The target is YopX protein domain-containing protein: MIPKFRAYINMHKKIVDVQEINYKHKEIVWENGRYLEVDFFKDIELLQSTELFDKNGTEIFEGDIVTAMSEGIKGTGVVKRRIDGYWFMYPAWKNGQSWKLAVNEQGDTDVEIIGNKFKDSHLLGEE

The starting antibody Fv, numbered sequentially along each chain: VH: QVQLQQSGPRLVRPSQTLSLTCAISGDSISTSYIQWSWIRQSPSRGLEWLGRTFYYDGFENEYAVSVKSRITVNPDTSRNQFTLQLNSVTPEDTALYYCARARLTRRGSNFDYWGQGTLVTVSS VL: QSALTQPASVSGSPGQSITISCTGTSSNIGGYYYVTWYQQHPDKAPKVLLYYDDRRPSGVSSRFSGSKSGNTASLTISGLQAEDQADYHCSSKANPEEPVFGGGTKLTVL

Structure prediction before any mutation:
């Protein structure tokens, strides 16, 4: 399986789909209407696909803000990859705990995407 | 390998139309995200971009403000070529004309392939 | 008046380093748009020497380097060689986003 990415473009303050990654030149290529745009690794943040889907069937990416219910309690956090390779939402609750994204055999989760950490950071202060 | 081969008359009289052709091999004129441009060079003006054609859901053209009223660039998919027509020429249009290719990118144009150049003289 | 200003000529001796300047405005070099440098030998078409301010295409010697500060881009040639004798052109974009070139610089190697 080949990892799939989006990128946050610092200059434009937006997330784009990555069409090409060139590791030798440390750059990505993305489509902007009739133009190809080139941005360098130092000017972006790469956001990996989890290959997991929220409860509405939307693909979850690193940096997404998600909500979930656990034992009647609503948690909200940013999707991050832990060093062991699993995807977590952090902080899942106001006490700063993280929560592993639980999946069925189809790769679906019980979480809902509500934003991303770049544009919707205000959502993380809500408990 | 991409190659650009130019053709057309080298002498044009004032008030007439300058017409040049650029034939493309090793690439298609309708390749996405590629621009096909005309650029000229003279001792008094240096290199000067004139205009381009490119394919994005049909062919589009863009022209330099300085020549916009007199210029047409025409793509021809059946011959895999594009032409320059510059109307109402004066001796100030005497220059070495190039066709050139670049990726169509917003932040810069890197013309990586050039035709051989055609010196066009405008005089009576 | 050219949107980009280059010195008309520069000279140097073999083995020396030289720098060619390209000065624009905050709406081109000093802003969003990258600089491309072209080398042009007599009777030949220009060839990309550097793009995106300082990137070298495959096959271009590391003796060529680029930099940009404020509204000025610079091409530096170290270890000057006889074959470096050529015309050098900078390029960027101007409003309304059309490609523009500097006036060109003739480098003489003495």
């Amino acid at each position: 399986m080949i990892p799939k990415f989006r990128a946050y473009i610092n200059m434009h303050k937006k997330i784009v789909d990555v069409q090409e990654i060139n590791y030798k030149h440390k750059e990505i290529v993305w489509e902007n209407g009739r133009y190809l745009e080139v941005d360098f690794f130092k000017d972006i943040e790469l956001l990996q696909s989890t290959e997991l889907f929220d409860k509405n069937g939307t693909e979850i990416f690193e940096g997404d803000i998600v909500t979930a219910m656990s034992e009647g309690i609503k948690g909200t956090g940013v999707v991050k990859r832990r060093i062991d390779g699993y995807w977590f939402m952090y902080p899942a609750w106001k006490n700063g705990q993280s929560w592993k994204l639980a999946v069925n055999e189809q790769g679906d989760t019980d979480v809902e995407i509500i934003g991303n950490k770049f544009k919707d950071s205000h959502l993380l202060g809500e408990e | 390998q991409v190659q650009l081969q130019q053709s057309g008359p080298r002498l044009v009289r004032p008030s007439q139309t300058l017409s040049l052709t650029c034939a493309i091999s090793g690439d298609s004129i309708s390749t996405s995200y590629i621009q096909w441009s005309w650029i000229r060079q003279s001792p008094s003006r240096g290199l000067e971009w004139l205009g381009r054609t490119f394919y994005y859901d049909g062919f589009e053209n863009e022209y330099a403000v300085s020549v916009k009223s007199r210029i047409t660039v025409n793509p021809d998919t059946s011959r895999n070529q594009f032409t320059l027509q510059l109307n109402s020429v004066t001796p100030e249009d005497t220059a070495l004309y190039y066709c050139a290719r670049a990726r169509l990118t917003r932040r810069g144009s890197n013309f990586d392939y050039w035709g051989q150049g055609t010196l066009v003289t405008v005089s009576s | 008046q050219s949107a980009l200003t280059q010195p008309a000529s520069v000279s140097g001796s073999p083995g020396q380093s030289i720098t060619i300047s390209c000065t624009g405005t905050s709406s081109n070099i000093g802003g969003y748009y990258y600089v491309t440098w072209y080398q042009q030998h007599p009777d030949k078409a220009p060839k990309v020497l550097l793009y995106y301010d300082d990137r070298r295409p495959s096959g271009v010697s590391s003796r060529f380097s680029g930099s940009k500060s404020g509204n000025t881009a610079s091409l530096t040639i170290s270890g000057l060689q006889a074959e470096d004798q050529a015309d050098y052109h900078c390029s960027s974009k101007a409003n309304p986003e059309e490609p523009v070139f500097g006036g060109g610089t003739k480098l003489t190697v003495l």

Every structure and binding outcome here is a computed prediction, with nothing measured.

## Heavy-chain Y56H

What happens when heavy-chain Y56H puts a smaller ring in CDR-H2? Predicted binding hardly changes. Tyrosine rests against target G33 and R34, while histidine keeps only R34, so the G33 contact seems dispensable. The starting design remains the running best.

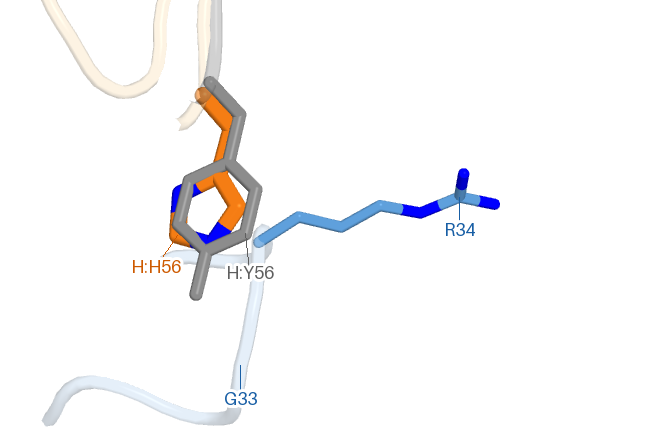
Heavy-chain Y56H beside target G33 and R34, with the old side chain gray, the new one orange and target residues blue. Dashes in these pictures mark polar contacts in a single prediction; the text follows the consensus of the predictions, so the two can differ.

## Light-chain Y32L

How does light-chain Y32L, which removes a ring from CDR-L1, fare? It performs about the same in silico. Tyrosine lies against target M11 and H12, whereas leucine finds no lasting contact, suggesting that this patch contributes little. Tyrosine stays.

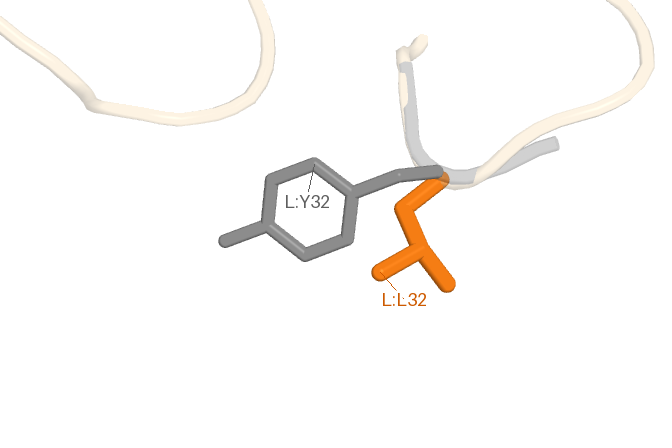
Light-chain Y32L, with the old binder laid onto the new pose and no target residue close enough to draw.

## Light-chain E97L

And if light-chain E97L trades a charge in CDR-L3 for a nonpolar side chain? This mutant is predicted to bind more tightly and becomes the running best. Glutamate only grazes target Y35, but leucine settles against it. A nonpolar group plausibly suits that aromatic neighbor better than a carboxylate, which prefers water.

Heavy-chain contacts shift too. E62 exchanges its salt bridge to target R34 for a hydrogen bond to Y35, E60 replaces L104 in packing against target R34, and Y33 gains a hydrogen bond to the target's G33 backbone.

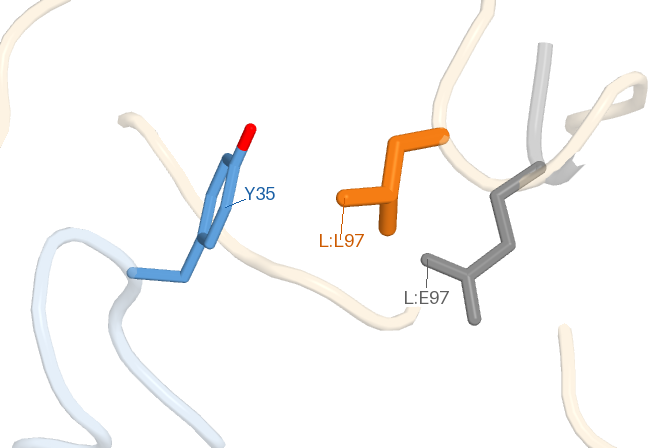
Light-chain E97L beside target Y35.

## Heavy-chain F54E

What comes of placing an acid in CDR-H2 with heavy-chain F54E? The mutant is predicted to bind far worse and is dropped. Phenylalanine lies against target R34, and aromatic faces pair well with arginine's flat, charged end. Glutamate could in principle form a salt bridge, but no reliable pose emerges, so the ring's importance is only an inference.

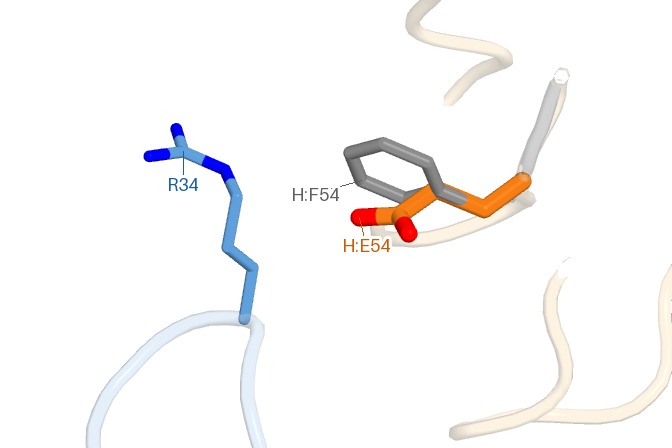
Heavy-chain F54E laid onto the earlier design's pose, beside target R34.

## Heavy-chain L104M

Does a more flexible side chain in CDR-H3, heavy-chain L104M, make a difference? The two designs are expected to bind similarly, and leucine stays. Both residues contact target Y35 and form a backbone-to-backbone hydrogen bond with target L36, which needs no particular side chain. Elsewhere, heavy-chain E62 regains its salt bridge to target R34, while heavy-chain R107 loses its bridge to target D39.

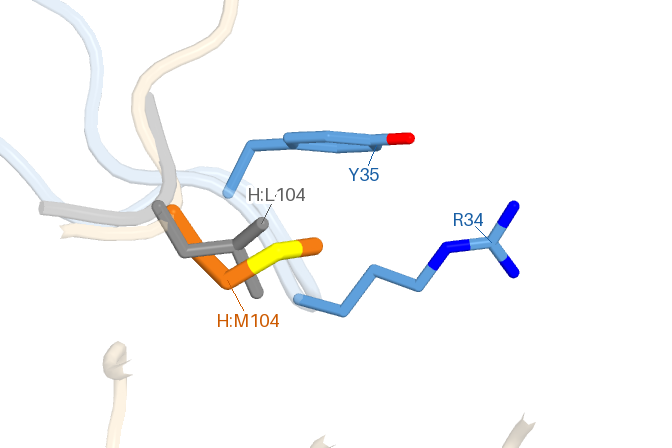
Heavy-chain L104M with target R34 and Y35.

## Heavy-chain T105I

What about heavy-chain T105I, next door? It outperforms the running best in silico and is carried forward. Threonine touches target L36, while isoleucine reaches both L36 and V38. Keeping the branched shape while replacing a hydroxyl with more hydrocarbon probably suits this nonpolar face of the strand. The gain comes even though light-chain R55 loses contact with target F40 and the H25 backbone.

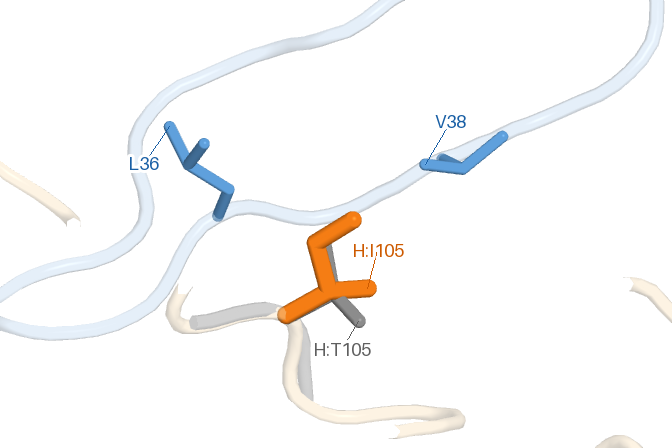
Heavy-chain T105I with target L36 and V38.

## Light-chain Y34W

Suppose light-chain Y34W enlarges a ring in CDR-L1: what then? The result is expected to be a stronger binder, and it takes over as running best. Tyrosine meets target F40, whereas tryptophan spans F40 and V38, likely covering more of the same hydrophobic surface.

Polar contacts also rearrange. Heavy-chain R106 gains a hydrogen bond to the target's N32 backbone, while links from heavy-chain Y33, heavy-chain R107 and light-chain R55 to target E31, D39 and H25, respectively, are lost.

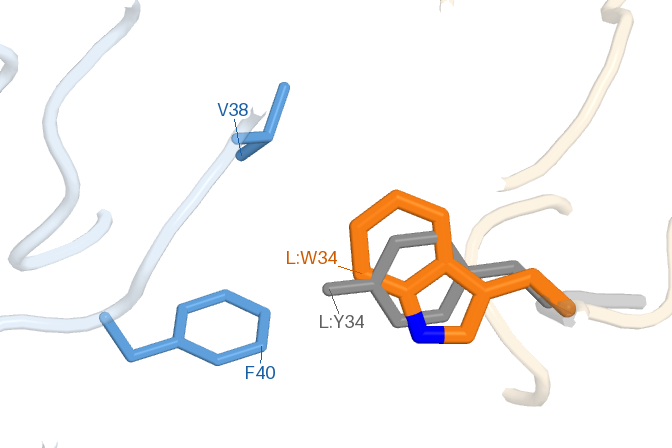
Light-chain Y34W with target V38 and F40.

## Light-chain D54S

Does removing a negative charge from CDR-L2 with light-chain D54S matter? Predicted binding holds level, so the mutation is not kept. Neither residue steadily engages the target. Heavy-chain Y33 recovers its hydrogen bond to target E31, without evident benefit.

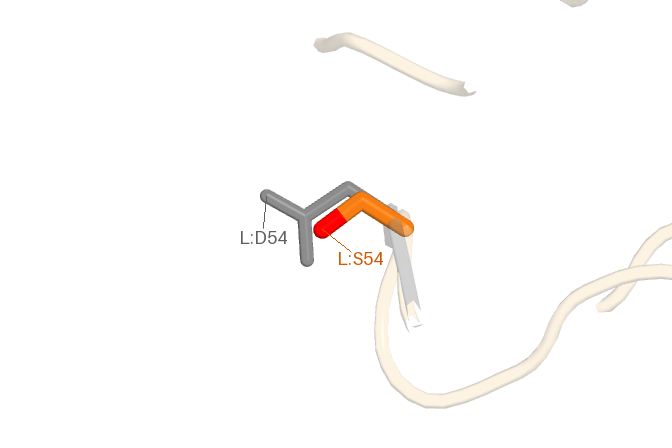
Light-chain D54S, with no target residue near enough to show.

## Heavy-chain G108S

What if heavy-chain G108S adds a small side chain to CDR-H3? In silico, it is roughly a tie. Replacing glycine can restrict a loop, but neither residue holds on to the target, and the other contacts are unchanged. Glycine stays.

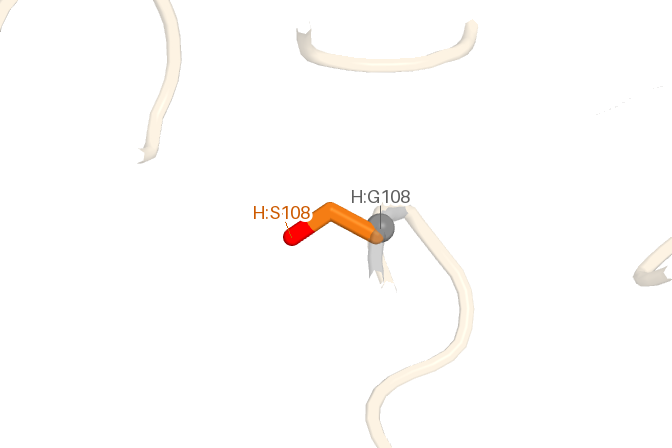
Heavy-chain G108S, with no target residue within drawing distance.

## Light-chain L97M

How does light-chain L97M, back in CDR-L3, compare? It is predicted to bind about as well, and leucine is retained. Methionine merely brushes target Y35, as glutamate did, yet keeps pace with leucine. The earlier gain may therefore owe more to removing the charge than to close packing.

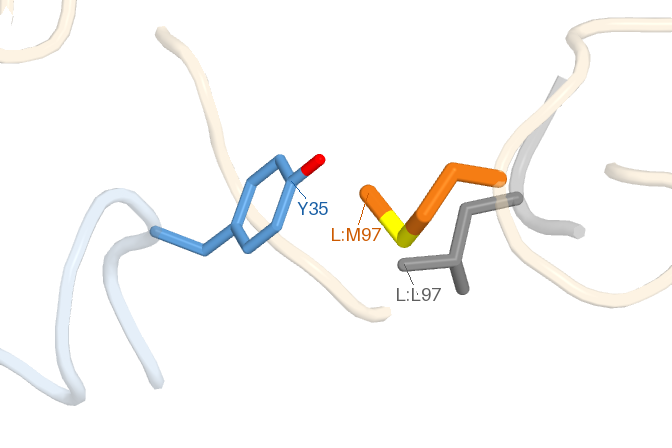
Light-chain L97M beside target Y35.

## Heavy-chain R52W

What does heavy-chain R52W do by swapping a CDR-H2 charge for a bulky ring? Computed binding is much the same, so arginine stays. It only skims target Y35, and tryptophan has no stable contact. Light-chain P96 now meets target Y35, while heavy-chain E62, I105 and R106 lose their respective interactions with target Y35, L36 and N32.

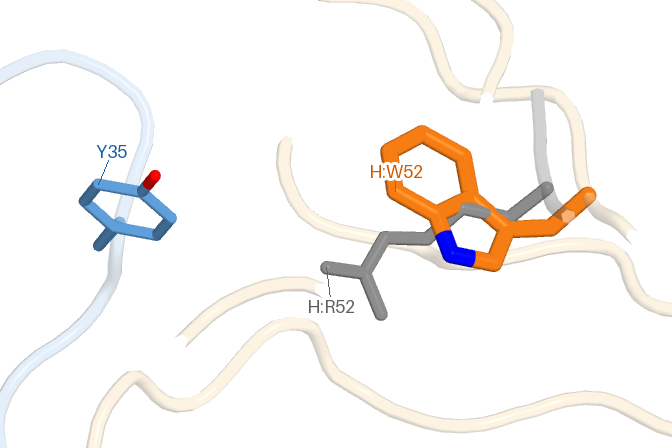
Heavy-chain R52W near target Y35.

## Heavy-chain R103N

And heavy-chain R103N, which puts a short, neutral side chain in CDR-H3? This mutant is predicted to bind more weakly and is set aside. Arginine forms a salt bridge with target E20, while asparagine finds no steady partner. Heavy-chain I105 and R106 also let go of target L36 and N32, but they did so in the previous mutant at no net cost, which points to the salt bridge as the likelier cause.

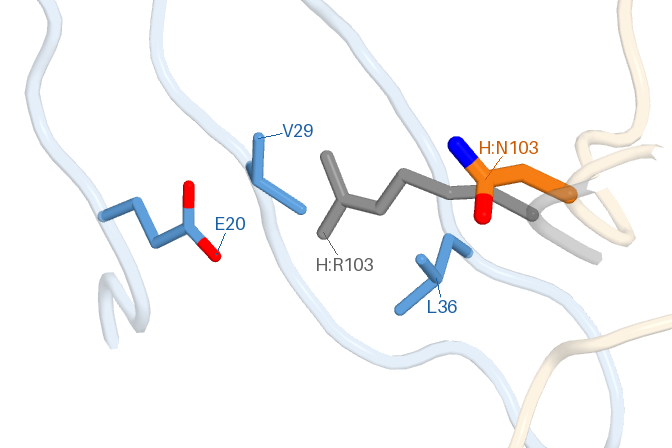
Heavy-chain R103N with target E20, V29 and L36.

## Heavy-chain Y56H revisited

Does heavy-chain Y56H behave differently in the current running best? Again, predicted binding barely moves, and tyrosine stays. Histidine keeps target R34 and gives up G33, just as before, so the intervening mutations seem not to alter this position's tolerance.

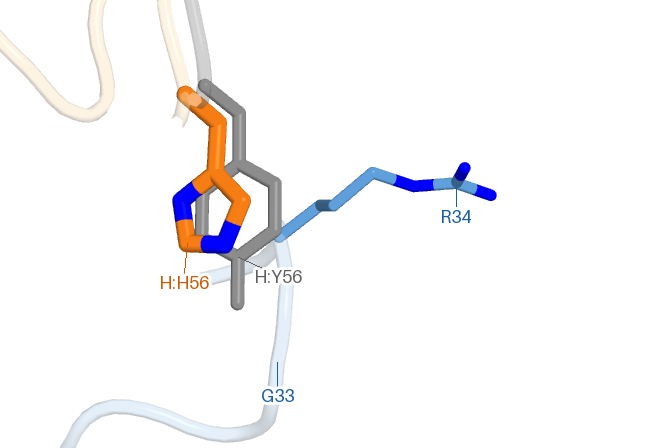
Heavy-chain Y56H in the later design, with target G33 and R34.

## Heavy-chain E60D

What follows when heavy-chain E60D shortens an acid in CDR-H2? The mutant is expected to be a comparable binder and is not adopted. Glutamate both packs against target R34 and forms a salt bridge with it. Aspartate preserves just the bridge, suggesting that the extra packing adds little.

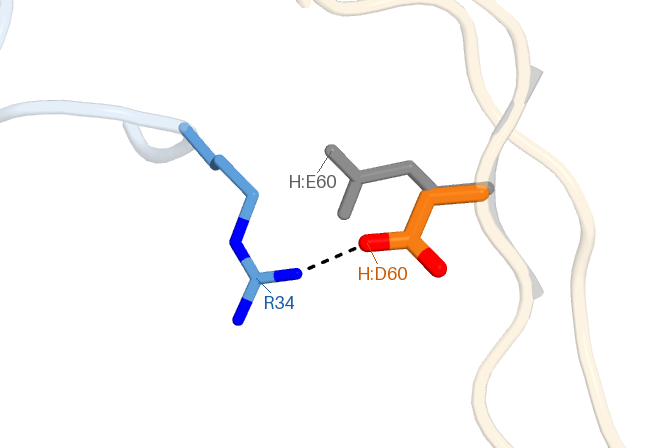
Heavy-chain E60D beside target R34.

## What the target favors

The overall best combines light-chain E97L, heavy-chain T105I and light-chain Y34W. It is predicted to bind far better than the start, and its interface is modelled with moderate confidence.

Its sequence is: VH: QVQLQQSGPRLVRPSQTLSLTCAISGDSISTSYIQWSWIRQSPSRGLEWLGRTFYYDGFENEYAVSVKSRITVNPDTSRNQFTLQLNSVTPEDTALYYCARARLIRRGSNFDYWGQGTLVTVSS VL: QSALTQPASVSGSPGQSITISCTGTSSNIGGYYWVTWYQQHPDKAPKVLLYYDDRRPSGVSSRFSGSKSGNTASLTISGLQAEDQADYHCSSKANPLEPVFGGGTKLTVL

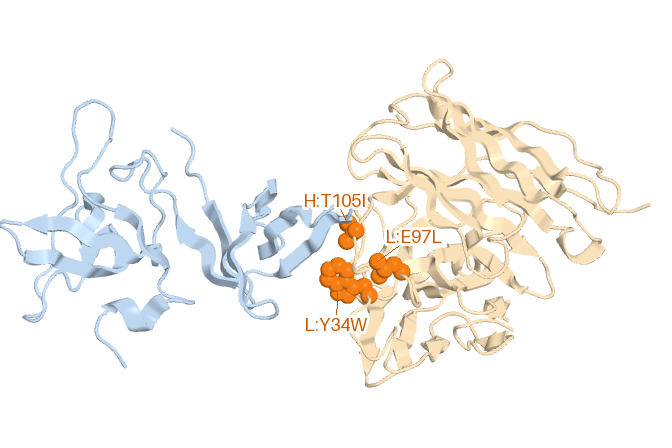
The whole final complex, with the target pale blue, the binder pale orange and side chains that differ from the start as orange spheres.

The predictions favor nonpolar cover along the target strand carrying Y35, L36, V38 and F40: isoleucine at heavy-chain 105, tryptophan at light-chain 34, and leucine or methionine at light-chain 97. Either of those last two residues also serves at heavy-chain 104, whose backbone pairs with target L36.

Around that strand, they favor an aromatic ring at heavy-chain 54 against target R34 and a long, positive side chain at heavy-chain 103 for target E20. Target R34 also accepts tyrosine or histidine at heavy-chain 56 and either acid at heavy-chain 60. The changes to avoid, by these predictions, are glutamate at heavy-chain 54 or light-chain 97 and a short, neutral replacement for heavy-chain R103.